# Side-chain edits at a nanobody interface with a Prevotella transglycosylase SLT domain

A surface that interleaves oily and charged side chains poses a double problem: a binder must cover the nonpolar patches while compensating any charges it removes from water. The site on this transglycosylase SLT domain-containing protein from Prevotella was such a surface, formed by helices and adjoining loops. All structures and binding effects described here were computed, and none was measured.

Target sequence: MMLAFVSTGANAANENDDFDWSPVVDAIIHVESRGNANARNGQYVGVLQMSPTVVKAVNQILKQKGLKRRFSLADRYSVSKSREMFEIFMSYYNPNNSIEKAIRMWKGGTGYSIRATQKYFRKVMQHIDFD

Starting nanobody: QVQLQESGGGLVQPGGSLRLSCSASGSTSLIKSIGWYRQALGKQRELVANIWRRGHTVYIDSVKGRFTISRDNAKNMVYLQMNSLKPEDTAVYFCNAVTRLYPGSDEVYDYWGQGTQVTVSS

Residues were numbered sequentially along each chain, not by an antibody scheme. Each candidate was built on and compared with the baseline, the best design up to that point. Edited positions always refer to the binder.

## The CDR loops and the target's acidic tail

The first candidate combined R to W at position 54 with V to A at position 108, and its predicted affinity was far lower. In the baseline, R54 of CDR2 formed a salt bridge with target D131, and V108 of CDR3 lay against target Q126 and H127. The edits removed a charge and trimmed a packing group, but no reliable pose emerged to show which mattered.

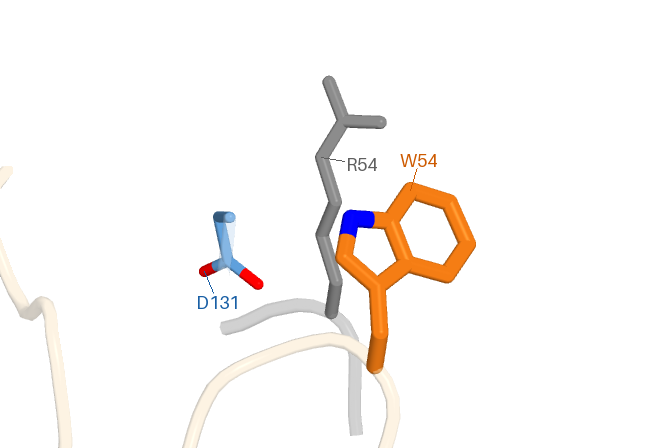
R to W at position 54 beside target D131, with the old side chain gray, the new one orange and target residues blue. Dashes in these pictures mark polar contacts in a single prediction; the discussion ignores those that don't recur across predictions.

With L to G at position 30, R to S at position 54 and R to K at position 100, predicted affinity rose. Position 30, in CDR1, had no stable contact before or after. The arginines' salt bridges with target D131 and D129 gave way to glancing contacts, while binder K32 gained a hydrogen bond to the backbone of target I128 and binder V58 reached target M125 and F130. Those bridges were apparently dispensable, and this became the baseline.

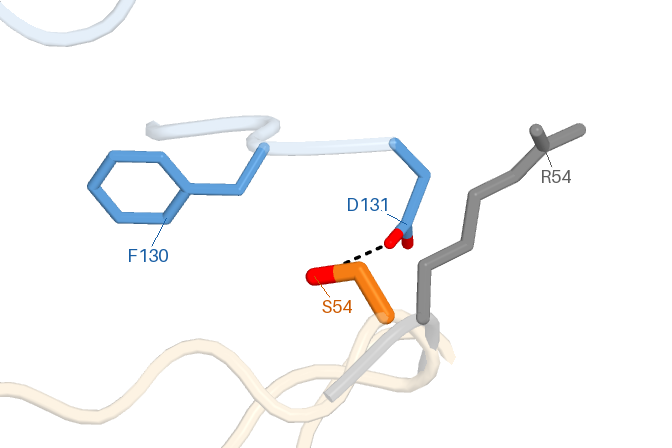
R to S at position 54, with target F130 and D131.

Next came S to V at position 54 and H to L at position 56, a pair predicted to bind much more weakly. Binder S54 had grazed target F130 and D131, and binder H56 had rested on F130. Aliphatic groups might seem suited to a phenyl ring, but the complex could not be modelled confidently, leaving the cause unresolved.

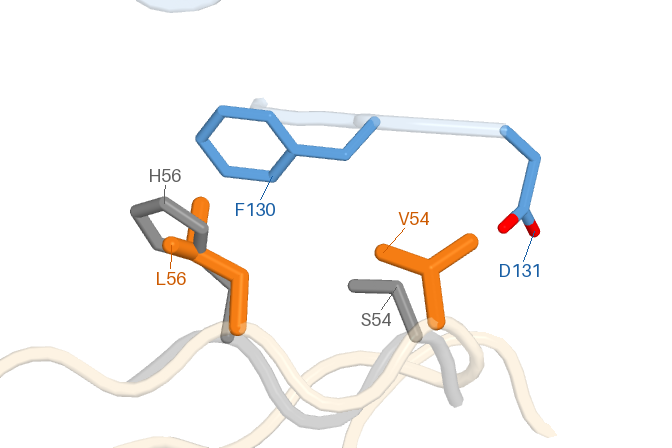
S to V at position 54 and H to L at position 56, with target F130 and D131.

Predicted affinity fell sharply with E to D at position 107 and V to A at position 108. The CDR3 glutamate had formed a salt bridge with target R34, whereas aspartate, one methylene shorter, found no lasting partner. Alanine packed on target Q126 instead of H127. Keeping the charge may have been insufficient without the reach.

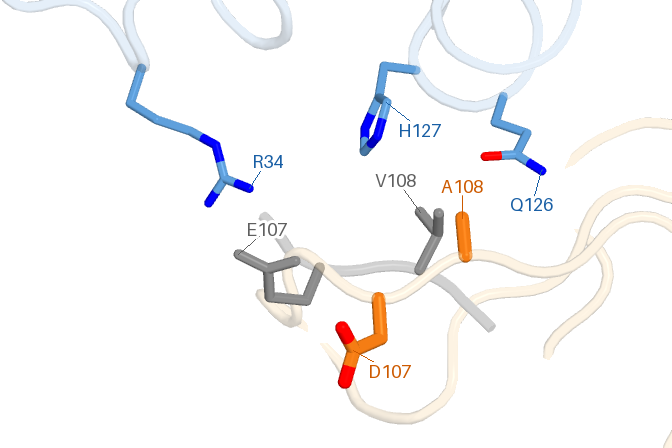
V to A at position 108 and E to D at position 107, with target R34, Q126 and H127.

## CDR2 and the surface around target F130

A candidate carrying G to I at position 30 and W to P at position 52 had much lower predicted affinity. Binder G30 had no steady partner, but W52 had covered target M125, I128 and F130 and hydrogen-bonded to the I128 backbone. No dependable pose was obtained. Proline offers neither a broad ring nor a hydrogen-bond donor, making it the likelier cause.

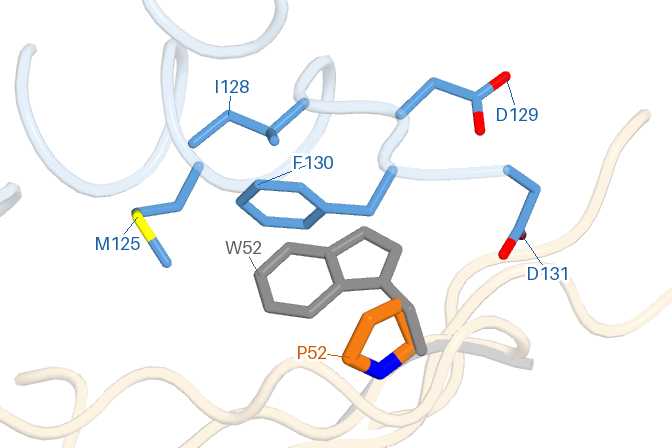
W to P at position 52, overlaid on the baseline pose, with target M125, I128, D129, F130 and D131.

V to Y at position 58, together with V to P at position 108, lowered predicted affinity greatly. The CDR2 valine had fitted against target I99, M125 and F130, and the CDR3 valine against target H127. Tyrosine could have crowded the patch, or proline could have bent CDR3, but the pose was too uncertain to tell.

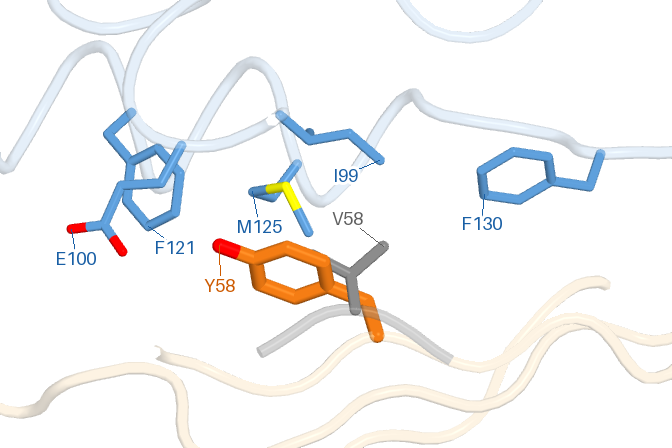
V to Y at position 58, with target I99, E100, F121, M125 and F130.

The candidate with S to T at position 54 and K to H at position 100 was predicted to bind more tightly. Threonine packed on target F130, which serine had only brushed, plausibly through its extra methyl group. Histidine, like lysine, scarcely met target D129, which now formed a salt bridge with binder K32. Both edits were carried forward.

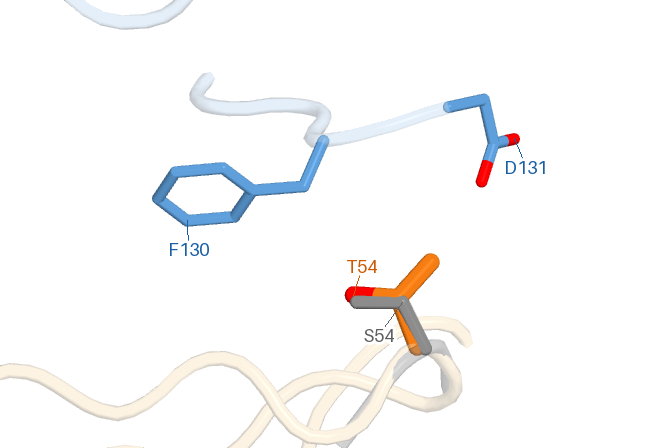
S to T at position 54, with target F130 and D131.

For H to Y at position 56 with E to K at position 107, predicted affinity was far lower. Tyrosine preserved the contact with target F130, but lysine could not replace the salt bridge to the like-charged target R34. Binder K32 also lost its bonds to target I128 and D129. The charge reversal was a plausible cause, though it was not isolated.

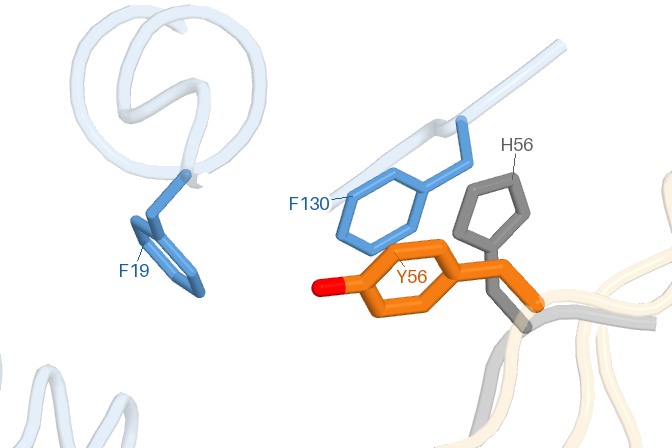
H to Y at position 56, with target F19 and F130.

Three edits followed: H to R at position 56, D to P at position 106 and D to S at position 110. Predicted affinity fell. Arginine still lay on target F130, and proline kept the contact with target H30 but gave up a salt bridge to target R34. Serine lost the aspartate's salt bridge to target R122 and hydrogen bond to target Q126. The pose shifted, perhaps because CDR3 had lost these acidic anchors.

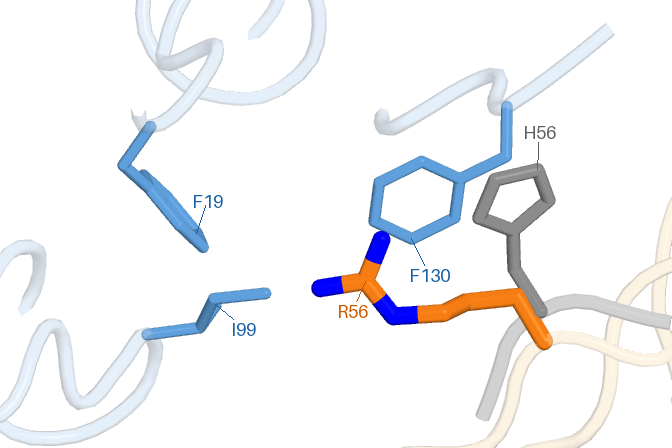
H to R at position 56, with target F19, I99 and F130.

Predicted affinity was higher after S to T at position 33 and T to R at position 54. Position 33, in CDR1, made no persistent contact in either form. The restored arginine packed on target D131 without its original salt bridge, while binder V58 regained target F130 and binder W52 lost target M125. These exchanges did not clearly explain the gain. The candidate became the baseline.

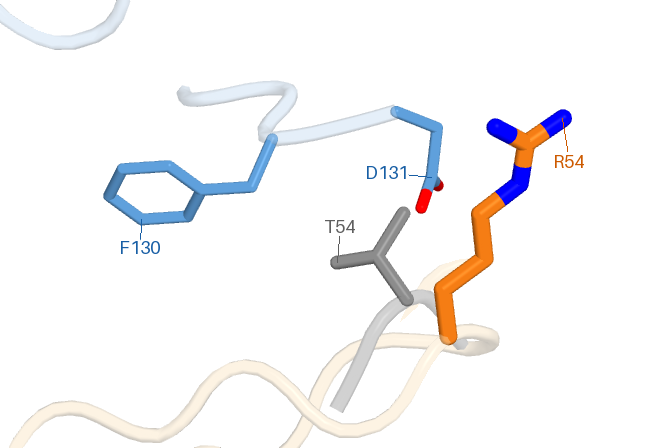
T to R at position 54, with target F130 and D131.

## The target's C-terminal helix and its flanking loops

Combining R to K at position 54 with D to Y at position 110 made predicted affinity fall steeply. Lysine stayed on target D131 and added a backbone hydrogen bond. Tyrosine kept a hydrogen bond to target Q126 but lost the salt bridge to target R122, and binder V108 came away from target Q126 and H127. The bulky, neutral ring may have unseated CDR3.

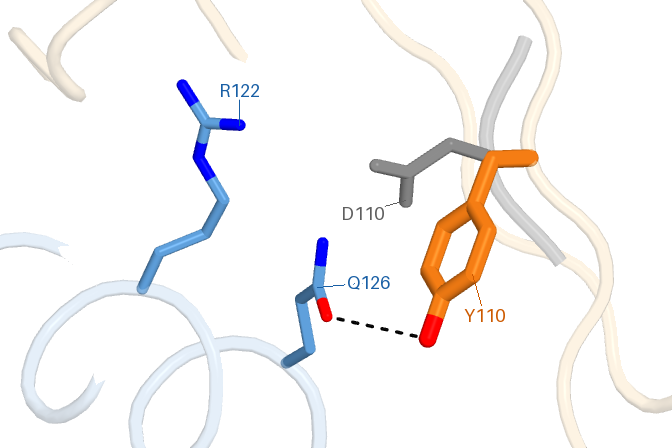
D to Y at position 110, with target R122 and Q126.

Another candidate changed W to M at position 52, R to K at position 53 and R to G at position 54. It was predicted to bind far more weakly. Methionine still packed on target I128 and F130 but could not reproduce the indole's hydrogen bond to the I128 backbone. Position 53 remained marginal, and glycine traded packing on target D131 for a backbone hydrogen bond. Nonpolar contact alone may not have been enough at position 52.

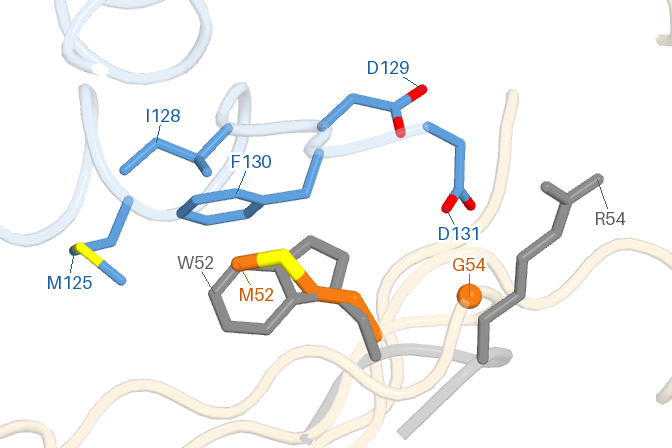
W to M at position 52 and R to G at position 54, with target M125, I128, D129, F130 and D131.

A large drop in predicted affinity accompanied N to H at position 50, R to V at position 54 and V to G at position 98. In CDR2, histidine made fuller contact with target M125, and valine added a backbone hydrogen bond to target D131. In CDR3, glycine lost a faint contact with target Q126. Binder K32 also lost its hydrogen bond to the Q126 backbone, and binder E107 its bridge to target R34, which possibly outweighed the local gains.

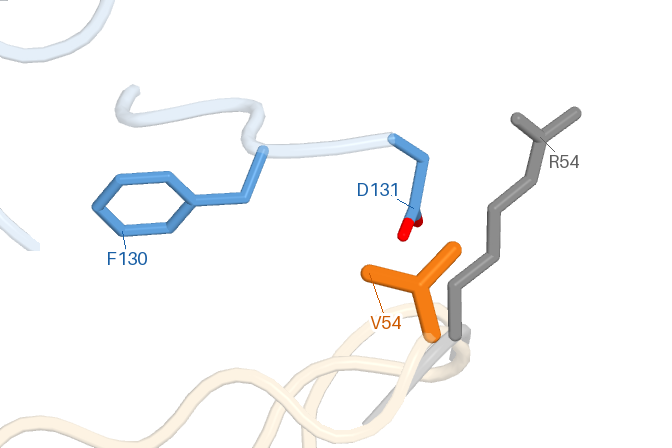
R to V at position 54, with target F130 and D131.

With V to M at position 58 and V to D at position 108, the nanobody was predicted to bind much more weakly. Methionine kept target I99 and M125 and reached target E100 and F121, but left F130. Aspartate only skimmed target Q126 and H127, where valine had packed, and binder E107 lost target R34. A carboxylate, which is costly to bury, probably suited this spot poorly.

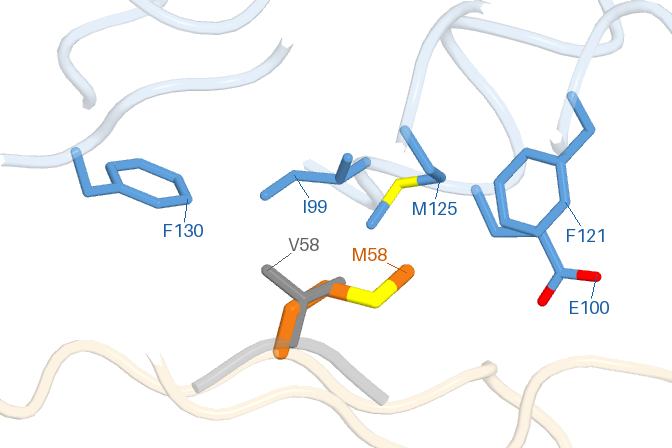
V to M at position 58, with target I99, E100, F121, M125 and F130.

R to Y at position 54, E to S at position 107 and V to A at position 108 together gave far lower predicted affinity. Tyrosine packed on target D131 much as arginine had. Serine and alanine, however, held no stable contacts in place of those with target R34, Q126 and H127, suggesting that the loss arose in CDR3.

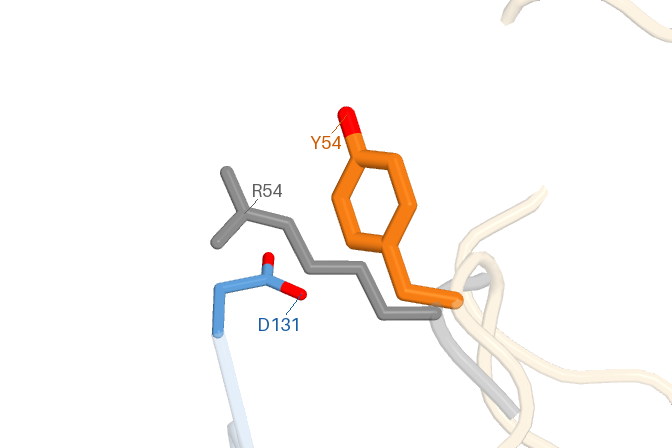
R to Y at position 54, with target D131.

Predicted affinity fell a long way when W to P at position 52 was paired with E to S at position 107. The edits removed the indole that met target I128 and F130 and the carboxylate that paired with target R34. No trustworthy pose remained from which to separate their effects.

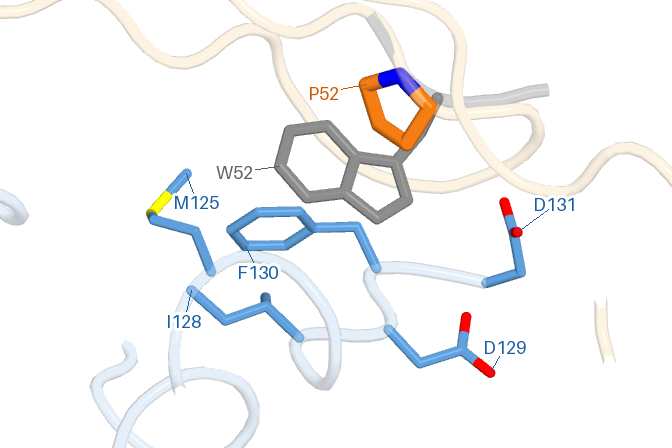
W to P at position 52, overlaid on the baseline pose, with target M125, I128, D129, F130 and D131.

## The assembled interface

The best design carried L to G at position 30, S to T at position 33 and R to H at position 100, with position 54 back at arginine. Its interface was modelled with confidence, and its predicted affinity was far higher than at the start. None of the three altered residues made a firm target contact, so their effects may have been indirect.

Final nanobody: QVQLQESGGGLVQPGGSLRLSCSASGSTSGIKTIGWYRQALGKQRELVANIWRRGHTVYIDSVKGRFTISRDNAKNMVYLQMNSLKPEDTAVYFCNAVTHLYPGSDEVYDYWGQGTQVTVSS

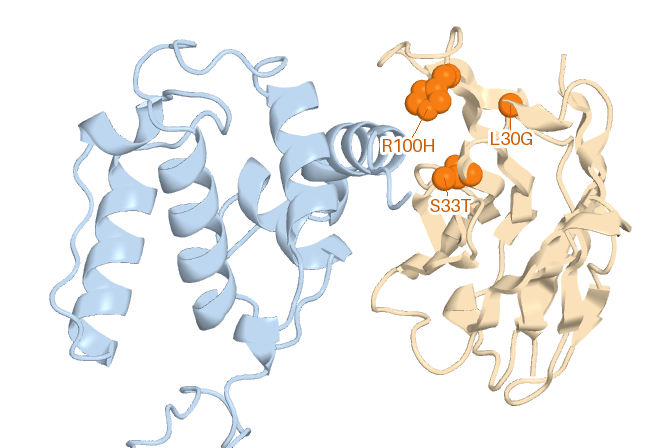
The final complex, with the target pale blue, the binder pale orange and side chains that differ from the start as orange spheres.

Because edits always came in groups, preferences at single positions remained inferences. In CDR2, the predictions favored W52, which both packed and donated a hydrogen bond, with H56 against target F130 and a compact V58 on target I99, M125 and F130. Binder K32 bonded to the backbone of target Q126 and I128, and framework L47 and I60 covered target F121. In CDR3, they favored a long acid at position 107 for target R34, valine at 108 for target Q126 and H127, and aspartate at 110 for target R122 and Q126.

Position 54 accommodated serine, threonine or arginine, and salt bridges to the target's acidic tail appeared optional. The predictions argued against replacing the binder's W52, enlarging V58, shrinking or charging V108, or shortening, neutralizing or reversing the acids that faced the target's arginines.